# Interface mutations in a nanobody directed at a tea plant repeat protein

## The starting interface

The starting design was a 113-residue nanobody modelled against a largely helical surface of pentatricopeptide repeat-containing protein At5g16640, mitochondrial-like isoform X1, from Camellia sinensis. All structures and binding outcomes described here were computed, and none was measured.

Target sequence, possibly one domain of the protein: MEIIVLMVTETNKNVFPDVLTFNTLINAFCKEGMAKEAENVLEFMVQRGVGPVVVTYNTLTDGYCLLGHMDRAIEVFHSMVDKGIEPNILCYNILINGYCKNIKIEEKRP

Starting nanobody: DVQLVESGGGLVQPGGSLRLSCAASESLFRFYIMAWYRQGPGEQRELVAVIAGNGGSNYADSVKGRFTISRDNAKNMVYLLMSNLRPEDTAVYYCNRPSARPWGQGTQVTVSS

Predicted complex (target, then binder):
């Protein structure tokens, strides 16, 4: 929370961040392997009344796919669908390519 | 949780064909990604094919050109058309959303002379 607020105020001194600024933040966190922090930004933008769009979810999903965290990637995707945001072709391509790139026989089991 | 019923397996000779079916009970089925997996004797379960809600698909290298995944969103069905079957395709085949639990019972495919 504090880190998100600090980055937002320093990045956009005169204007509260819009969806594009939040998407940039999410992407930056994902590129550094900080996918949980990226999810916190998503939750913060919703709390502040800035509605996520399909690009917001695609950025986070792609971030998890690049880390090989396919379970989290698919959970983010399902969250988007459950909120009534329809997937586009880019969203599907991120995931089907991610599964094929991360196709490993080993599967974590309880 | 989605209930999944796989069917269409059986005994087939090498070079033969089978079509597997998967019935899924899910109201948002048309948007979800669906996949076929298989598990051979003494082997780990492996991804065979994946299909997006809009029909885009991808395959494991071992089955490319021989298997075709498809879906019918009106009927909540996923299919796997298997052609030019080989003995190494012998496995229990499972349908699921990727990373989802539980698994169905699967359908046995046996390729033998």
């Amino acid at each position: 929370m504090e880190i998100i607020v600090l980055m937002v105020t320093e990045t956009n001194k005169n204007v509260f961040p819009d969806v594009l600024t939040f998407n940039t933040l999410i992407n930056a966190f994902c590129k550094e392997g900080m996918a949980k922090e990226a999810e916190n930004v998503l939750e913060f933008m919703v709390q502040r009344g800035v509605g996520p769009v399909v690009v917001t979810y695609n950025t986070l999903t792609d971030g998890y796919c690049l880390l090989g965290h396919m379970d989290r990637a698919i959970e983010v995707f399902h969250s988007m669908v459950d909120k009534g945001i329809e997937p586009n072709i880019l969203c599907y391509n991120i995931l089907i390519n991610g599964y094929c790139k991360n196709i490993k026989i080993e599967e974590k089991r309880p | 949780d989605v209930q999944l019923v796989e069917s269409g397996g059986g005994l087939v000779q090498p070079g033969g064909s089978l079509r597997l079916s998967c019935a899924a009970s899910e109201s948002l089925f048309r948007f979800y990604i669906m996949a076929w997996y298989r598990q051979g004797p003494g082997e780990q379960r492996e991804l065979v094919a994946v299909i997006a809600g809009n029909g885009g698909s991808n395959y494991a290298d071992s089955v490319k050109g021989r298997f075709t995944i498809s879906r019918d969103n009106a009927k909540n069905m996923v299919y796997l058309l298997m052609s030019n079957l080989r003995p190494e395709d012998t496995a229990v085949y499972y349908c699921n959303r990727p990373s989802a639990r539980p698994w169905g019972q699967g359908t046995q495919v046996t390729v033998s002379s």

Residues were numbered sequentially along each chain, without an antibody scheme. In CDR1, Leu28, Phe31 and Tyr32 gathered around target Val81, while Ile33 lay against target Tyr92 and Leu95. CDR2 covered target Tyr92, Ile96 and Cys100, and framework Leu47 met target Tyr99 and Ile103. In CDR3, Arg97, Pro98 and Ser99 touched target His78, Tyr99 and Asp71, respectively. This design served as the first lead.

## Contacts across the three loops

Y32Q with V50M made for a worse predicted binder than the starting design. Binder Tyr32 had rested on target His78 and Val81 and hydrogen-bonded to Asp82, whereas glutamine only grazed this patch. Binder Met50 kept the contact with target Ile96 and added Tyr99. Loss of the tyrosine plausibly outweighed that addition, and neither mutation was kept.

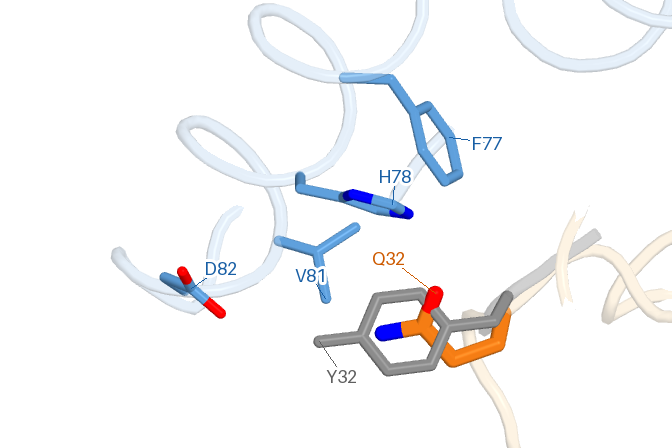
Y32Q beside target Phe77, His78, Val81 and Asp82, with the old side chain gray, the new one orange and target residues blue. The close-ups each come from a single predicted structure, whose polar contacts are dashed; only those that persist from model to model count as bonds in the text.

The result for R97G with S99T was far poorer predicted binding, and the pair was dropped. Binder Arg97 had leaned on target His78, and Ser99 had hydrogen-bonded to target Asp71. The mutant could not be placed reliably, so its contacts were unknown. Glycine may have both removed a supporting side chain and loosened the loop.

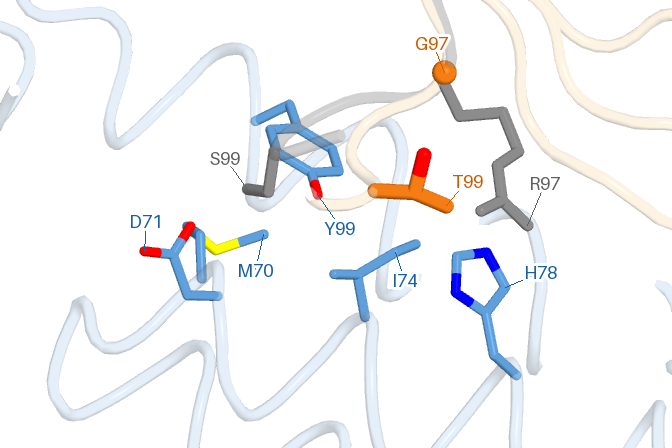
R97G and S99T overlaid on the earlier pose, near target Asp71, Ile74, His78 and Tyr99.

When G53F was introduced into the current lead, predicted binding declined sharply. Binder Gly53 had only brushed target Tyr92, and phenylalanine yielded no dependable model of the complex. A large ring may not have fitted this part of CDR2, and glycine was retained.

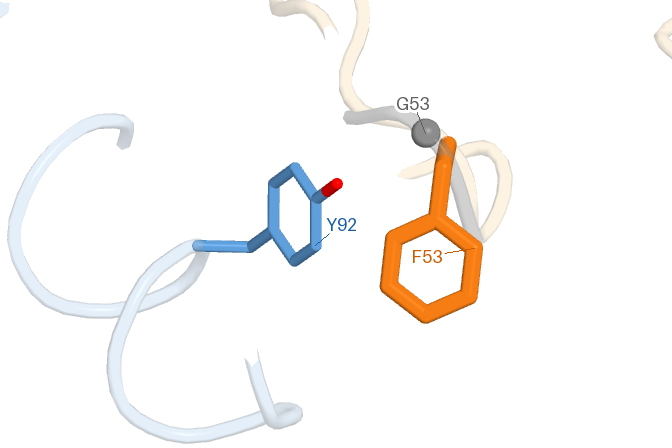
G53F beside target Tyr92.

A52V, N54A and R97H together left the modelled hold on the target much looser. Binder Ala52 and Asn54 had both contacted target Tyr92, with Ala52 also reaching target Ile96 and Arg97 meeting target His78. No trustworthy arrangement emerged, and the loss could not be divided among the three mutations, which were all discarded.

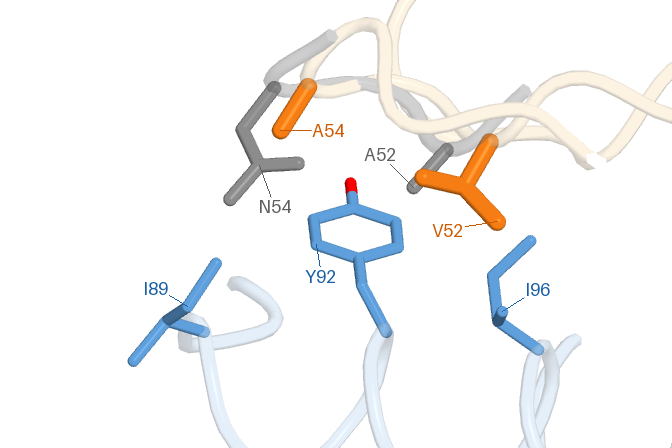
A52V and N54A near target Ile89, Tyr92 and Ile96.

After P98S, the binder was predicted to hold the target about as tightly as the current lead did. The proline's contact with target Tyr99 gave way to a glancing approach to Ile74, while binder Ile33 gained a backbone hydrogen bond to target His78. These changes may have offset each other, and the starting design remained the lead.

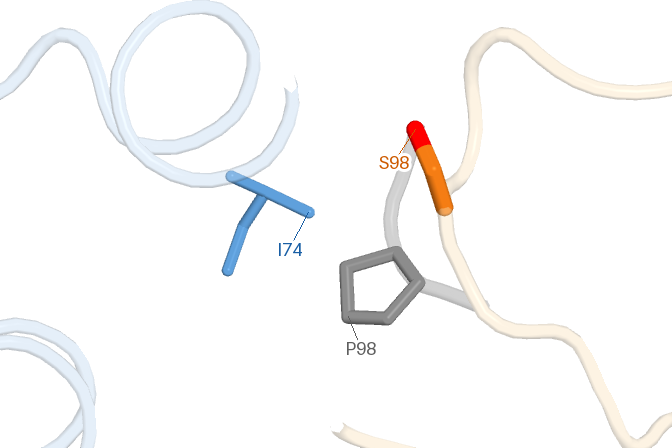
P98S near target Ile74, with the earlier binder overlaid on the new pose.

## CDR1 and the hydrophobic helical face

With Y32F, I33L and G53S, the binder was predicted to hold the target less firmly, and the set was not kept. Binder Phe32 still lay on target His78 and Val81 but lacked the hydroxyl to bond with Asp82. Binder Leu33 added target Phe77 and Tyr99 to its contacts, and Ser53 settled against target Tyr92. As with Y32Q, losing the hydrogen bond was a plausible cause, though not an isolated one.

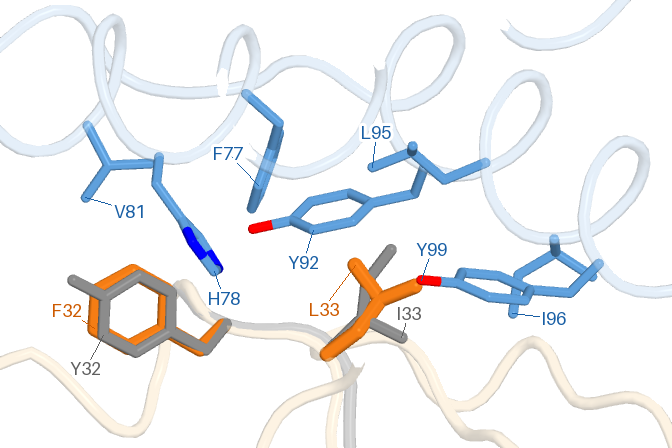
I33L and Y32F among target Phe77, His78, Val81, Tyr92, Leu95 and Tyr99.

F31L, I33F and G56D made for a better predicted binder, which became the current lead. Where isoleucine had reached target Tyr92 and Leu95, binder Phe33 also met target Ile74, Phe77 and Ile96 and formed a backbone hydrogen bond to His78. Binder Leu31 preserved the packing on target Val81, Glu86 and Pro87 but lost the backbone bond to Tyr92. Binder Asp56 only skimmed the surface, and Arg30 gained a salt bridge to target Glu86. Fuller coverage of the hydrophobic face by a broad ring seemed the likeliest explanation, although the three mutations were not separated.

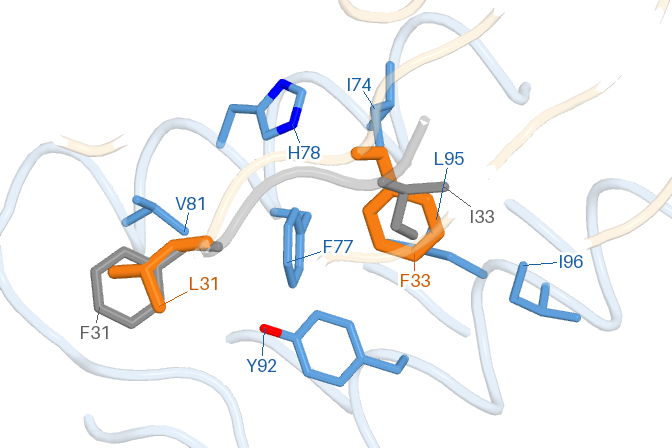
I33F and F31L among target Ile74, Phe77, His78, Val81, Tyr92, Leu95 and Ile96.

For F33M with R97Q, the outcome was much poorer computed binding, and the lead stood. Binder Met33 touched target Phe77, Leu95, Ile96 and Tyr99 but gave up Ile74, Tyr92 and the bond to His78. Binder Gln97 scarcely reached target His78, and Leu28 left target Val81, although Leu31 regained its bond to target Tyr92. Weakening both contacts with target His78 may have contributed.

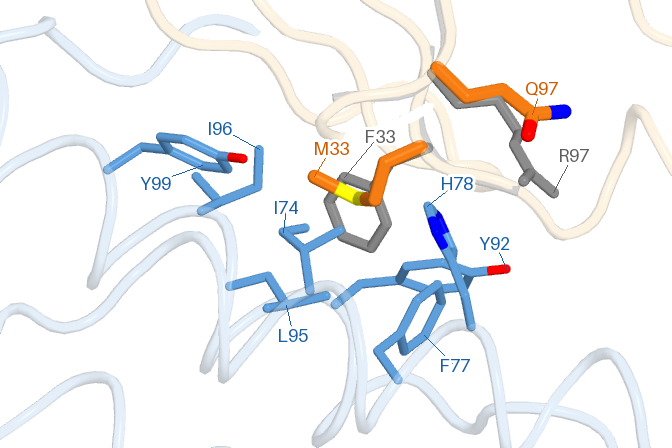
F33M and R97Q near target Ile74, Phe77, His78, Tyr92 and Tyr99.

When R30H, F33S and R97Y were introduced, predicted binding fell steeply, and none was carried forward. No reliable complex was obtained. The mutations removed the arginine paired with target Glu86, the ring on the hydrophobic face and the arginine beside target His78, any of which could have mattered.

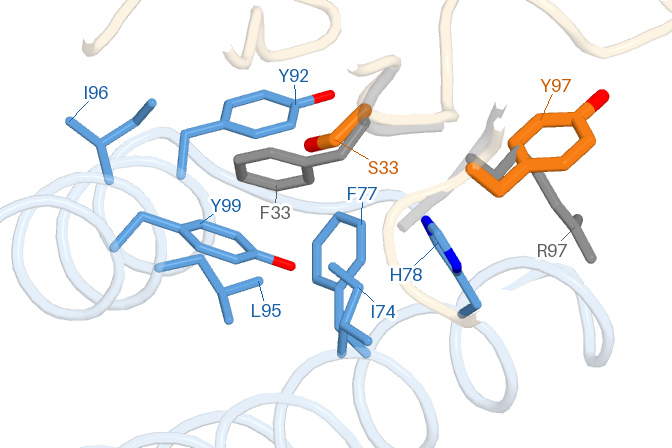
F33S and R97Y overlaid on the earlier pose, near target Phe77, His78, Tyr92 and Leu95.

## The CDR2 and CDR3 flanks

A52S with S99A left the modelled hold tighter, and both entered the current lead. Binder Ser52 stayed on target Tyr92 but no longer packed against Ile96 in this model. Binder Ala99 still touched target Asp71, without the hydrogen bond. Elsewhere, binder Leu31 recovered its backbone bond to target Tyr92, Phe33 reached target Tyr99, and Asn58 bonded to the backbone of target Ile96. The gain may therefore have come from a small resettling of the whole interface.

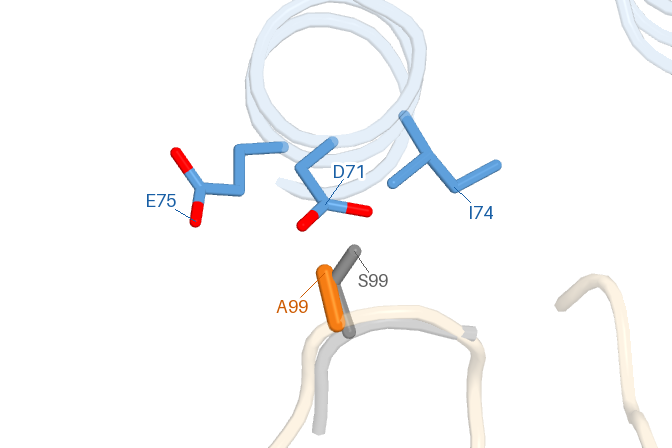
S99A beside target Asp71, Ile74 and Glu75.

After S52R and R97I, the binder was expected to hold on far more loosely than the current lead, and both were rejected. The earlier contacts were with target Tyr92 and His78, respectively, and the new ones could not be assigned with confidence. Arginine may have crowded a site suited to alanine or serine, but the loss of binder Arg97 was an equally possible cause.

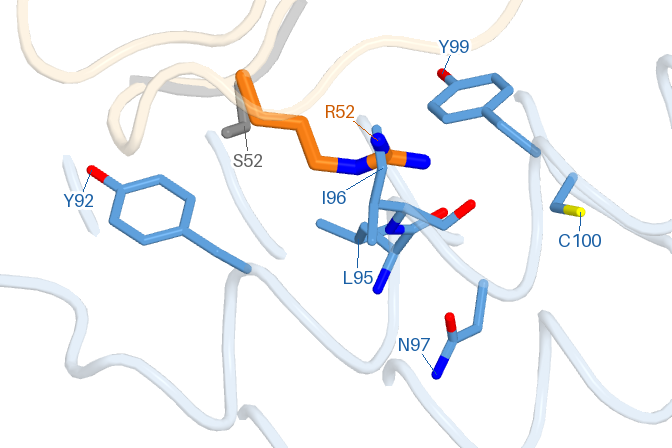
S52R overlaid on the earlier pose, near target Tyr92, Leu95, Ile96 and Tyr99.

With N58A, the binder held the target more firmly in the prediction, and this mutant became the current lead. Binder Ala58 gave up the hydrogen bond to the backbone of target Ile96, kept Cys100 and added Tyr99. A methyl group may have suited this nonpolar patch better than an amide, which must shed water to bind.

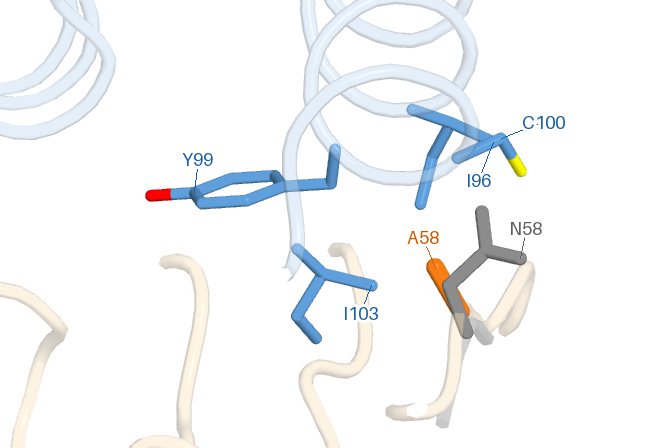
N58A beside target Ile96, Tyr99, Cys100 and Ile103.

## The surface around target Ile96

F33K made for a far worse predicted binder and was not kept. Binder Phe33 had spanned the hydrophobic face from target Ile74 to Tyr99. The mutant docked differently, with Lys33 against target Leu6 and Met7 and hydrogen-bonded to the backbone of Thr9. The cost of burying a charge probably disfavored the original site.

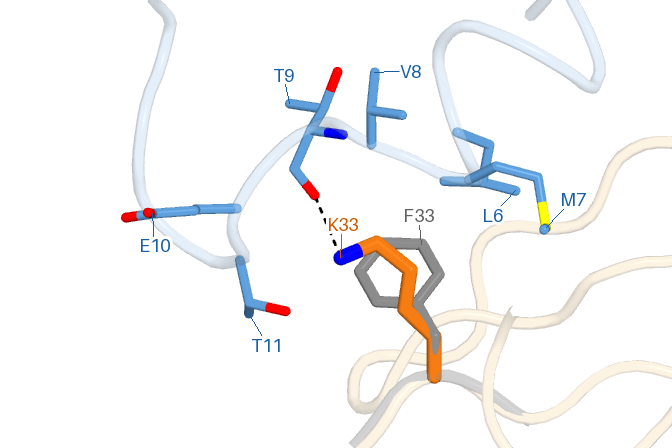
F33K near target Leu6, Met7 and Thr9, with the earlier binder overlaid on the new pose.

The result for D56L was essentially unaffected predicted binding, so aspartate stayed. Binder Asp56 had by then come to rest on target Ile96, and leucine extended this contact to Tyr92 and Asn93. The contacts did not explain why the added packing brought no benefit.

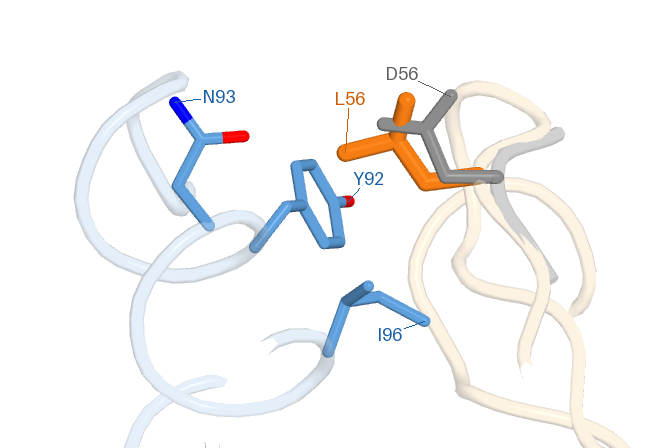
D56L beside target Tyr92, Asn93 and Ile96.

When F33L, D56T and A58L were introduced into the current lead, computed binding declined greatly, and the set was dropped. Binder Thr56 and Leu58 touched the same target residues as their predecessors, whereas Leu33 lost target Ile74, Ile96 and the bond to His78. Binder Leu47 and Val50 both withdrew from target Tyr99, and Ala99 exchanged target Glu75 for Ile74. Leucine may have been a poor substitute for the ring, though extra bulk at binder position 58 could also have displaced its neighbors.

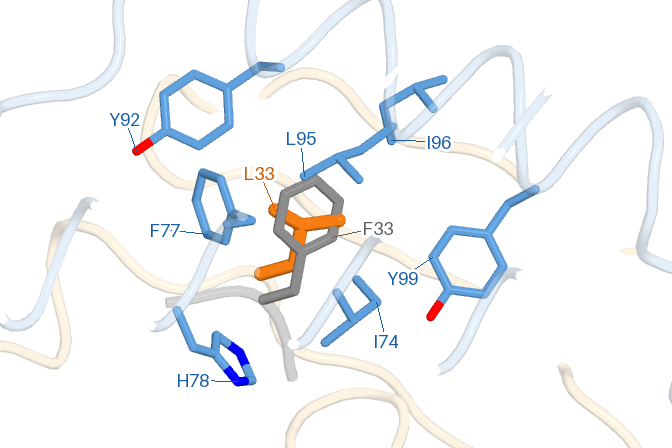
F33L among target Ile74, Phe77, His78, Tyr92, Leu95, Ile96 and Tyr99.

F33H with Y59V left the predicted hold much looser, and neither was adopted. The mutant had no dependable placement. Binder Tyr59 had only grazed target Ile103, which pointed to the more polar ring replacing the extensively packed Phe33. A structural role for the tyrosine could not be excluded.

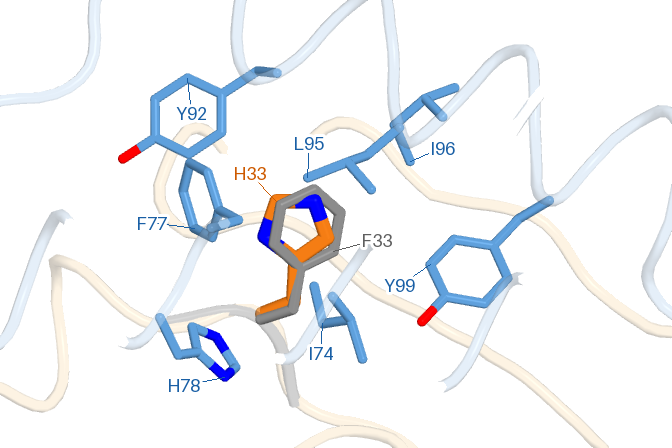
F33H overlaid on the earlier pose, near target Ile74, Phe77, His78, Tyr92 and Leu95.

## The assembled interface

The best design carried F31L, I33F, A52S, G56D, N58A and S99A and was predicted to bind far better than the start. Its confidently modelled interface also included a salt bridge from framework Asp61 to target Lys104.

Final nanobody: DVQLVESGGGLVQPGGSLRLSCAASESLFRLYFMAWYRQGPGEQRELVAVISGNGDSAYADSVKGRFTISRDNAKNMVYLLMSNLRPEDTAVYYCNRPAARPWGQGTQVTVSS

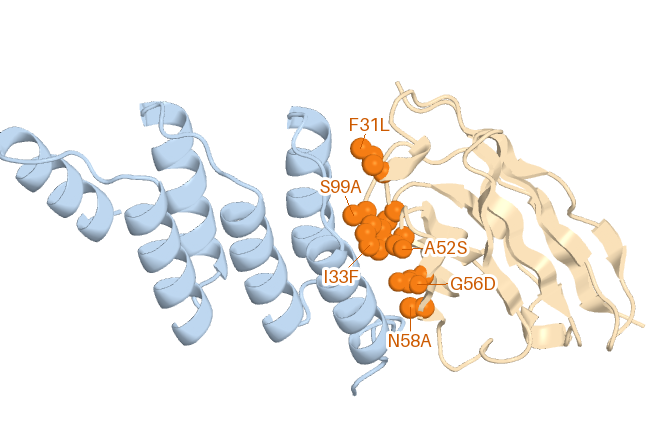
The final complex, with the target pale blue, the binder pale orange and side chains that differ from the start as orange spheres.

The predictions favored a nonpolar aromatic ring at binder position 33, covering target Ile74, Phe77, Tyr92, Leu95, Ile96 and Tyr99. Around it, the best design kept binder Leu28 and Leu31 on target Val81, Arg30 paired with target Glu86, Tyr32 bonded to target Asp82, and Arg97 against target His78. Every mutant that replaced binder Tyr32 or Arg97 fared worse, although neither was changed alone.

On the flanks, the predictions favored small binder residues: alanine at 58 and, as a pair, serine at 52 and alanine at 99. Position 56 accepted aspartate or leucine, and 98 accepted serine. The predictions disfavored a bulky ring at 53 and lysine at 33 and, less certainly, larger residues at 52 and any other replacement of Phe33.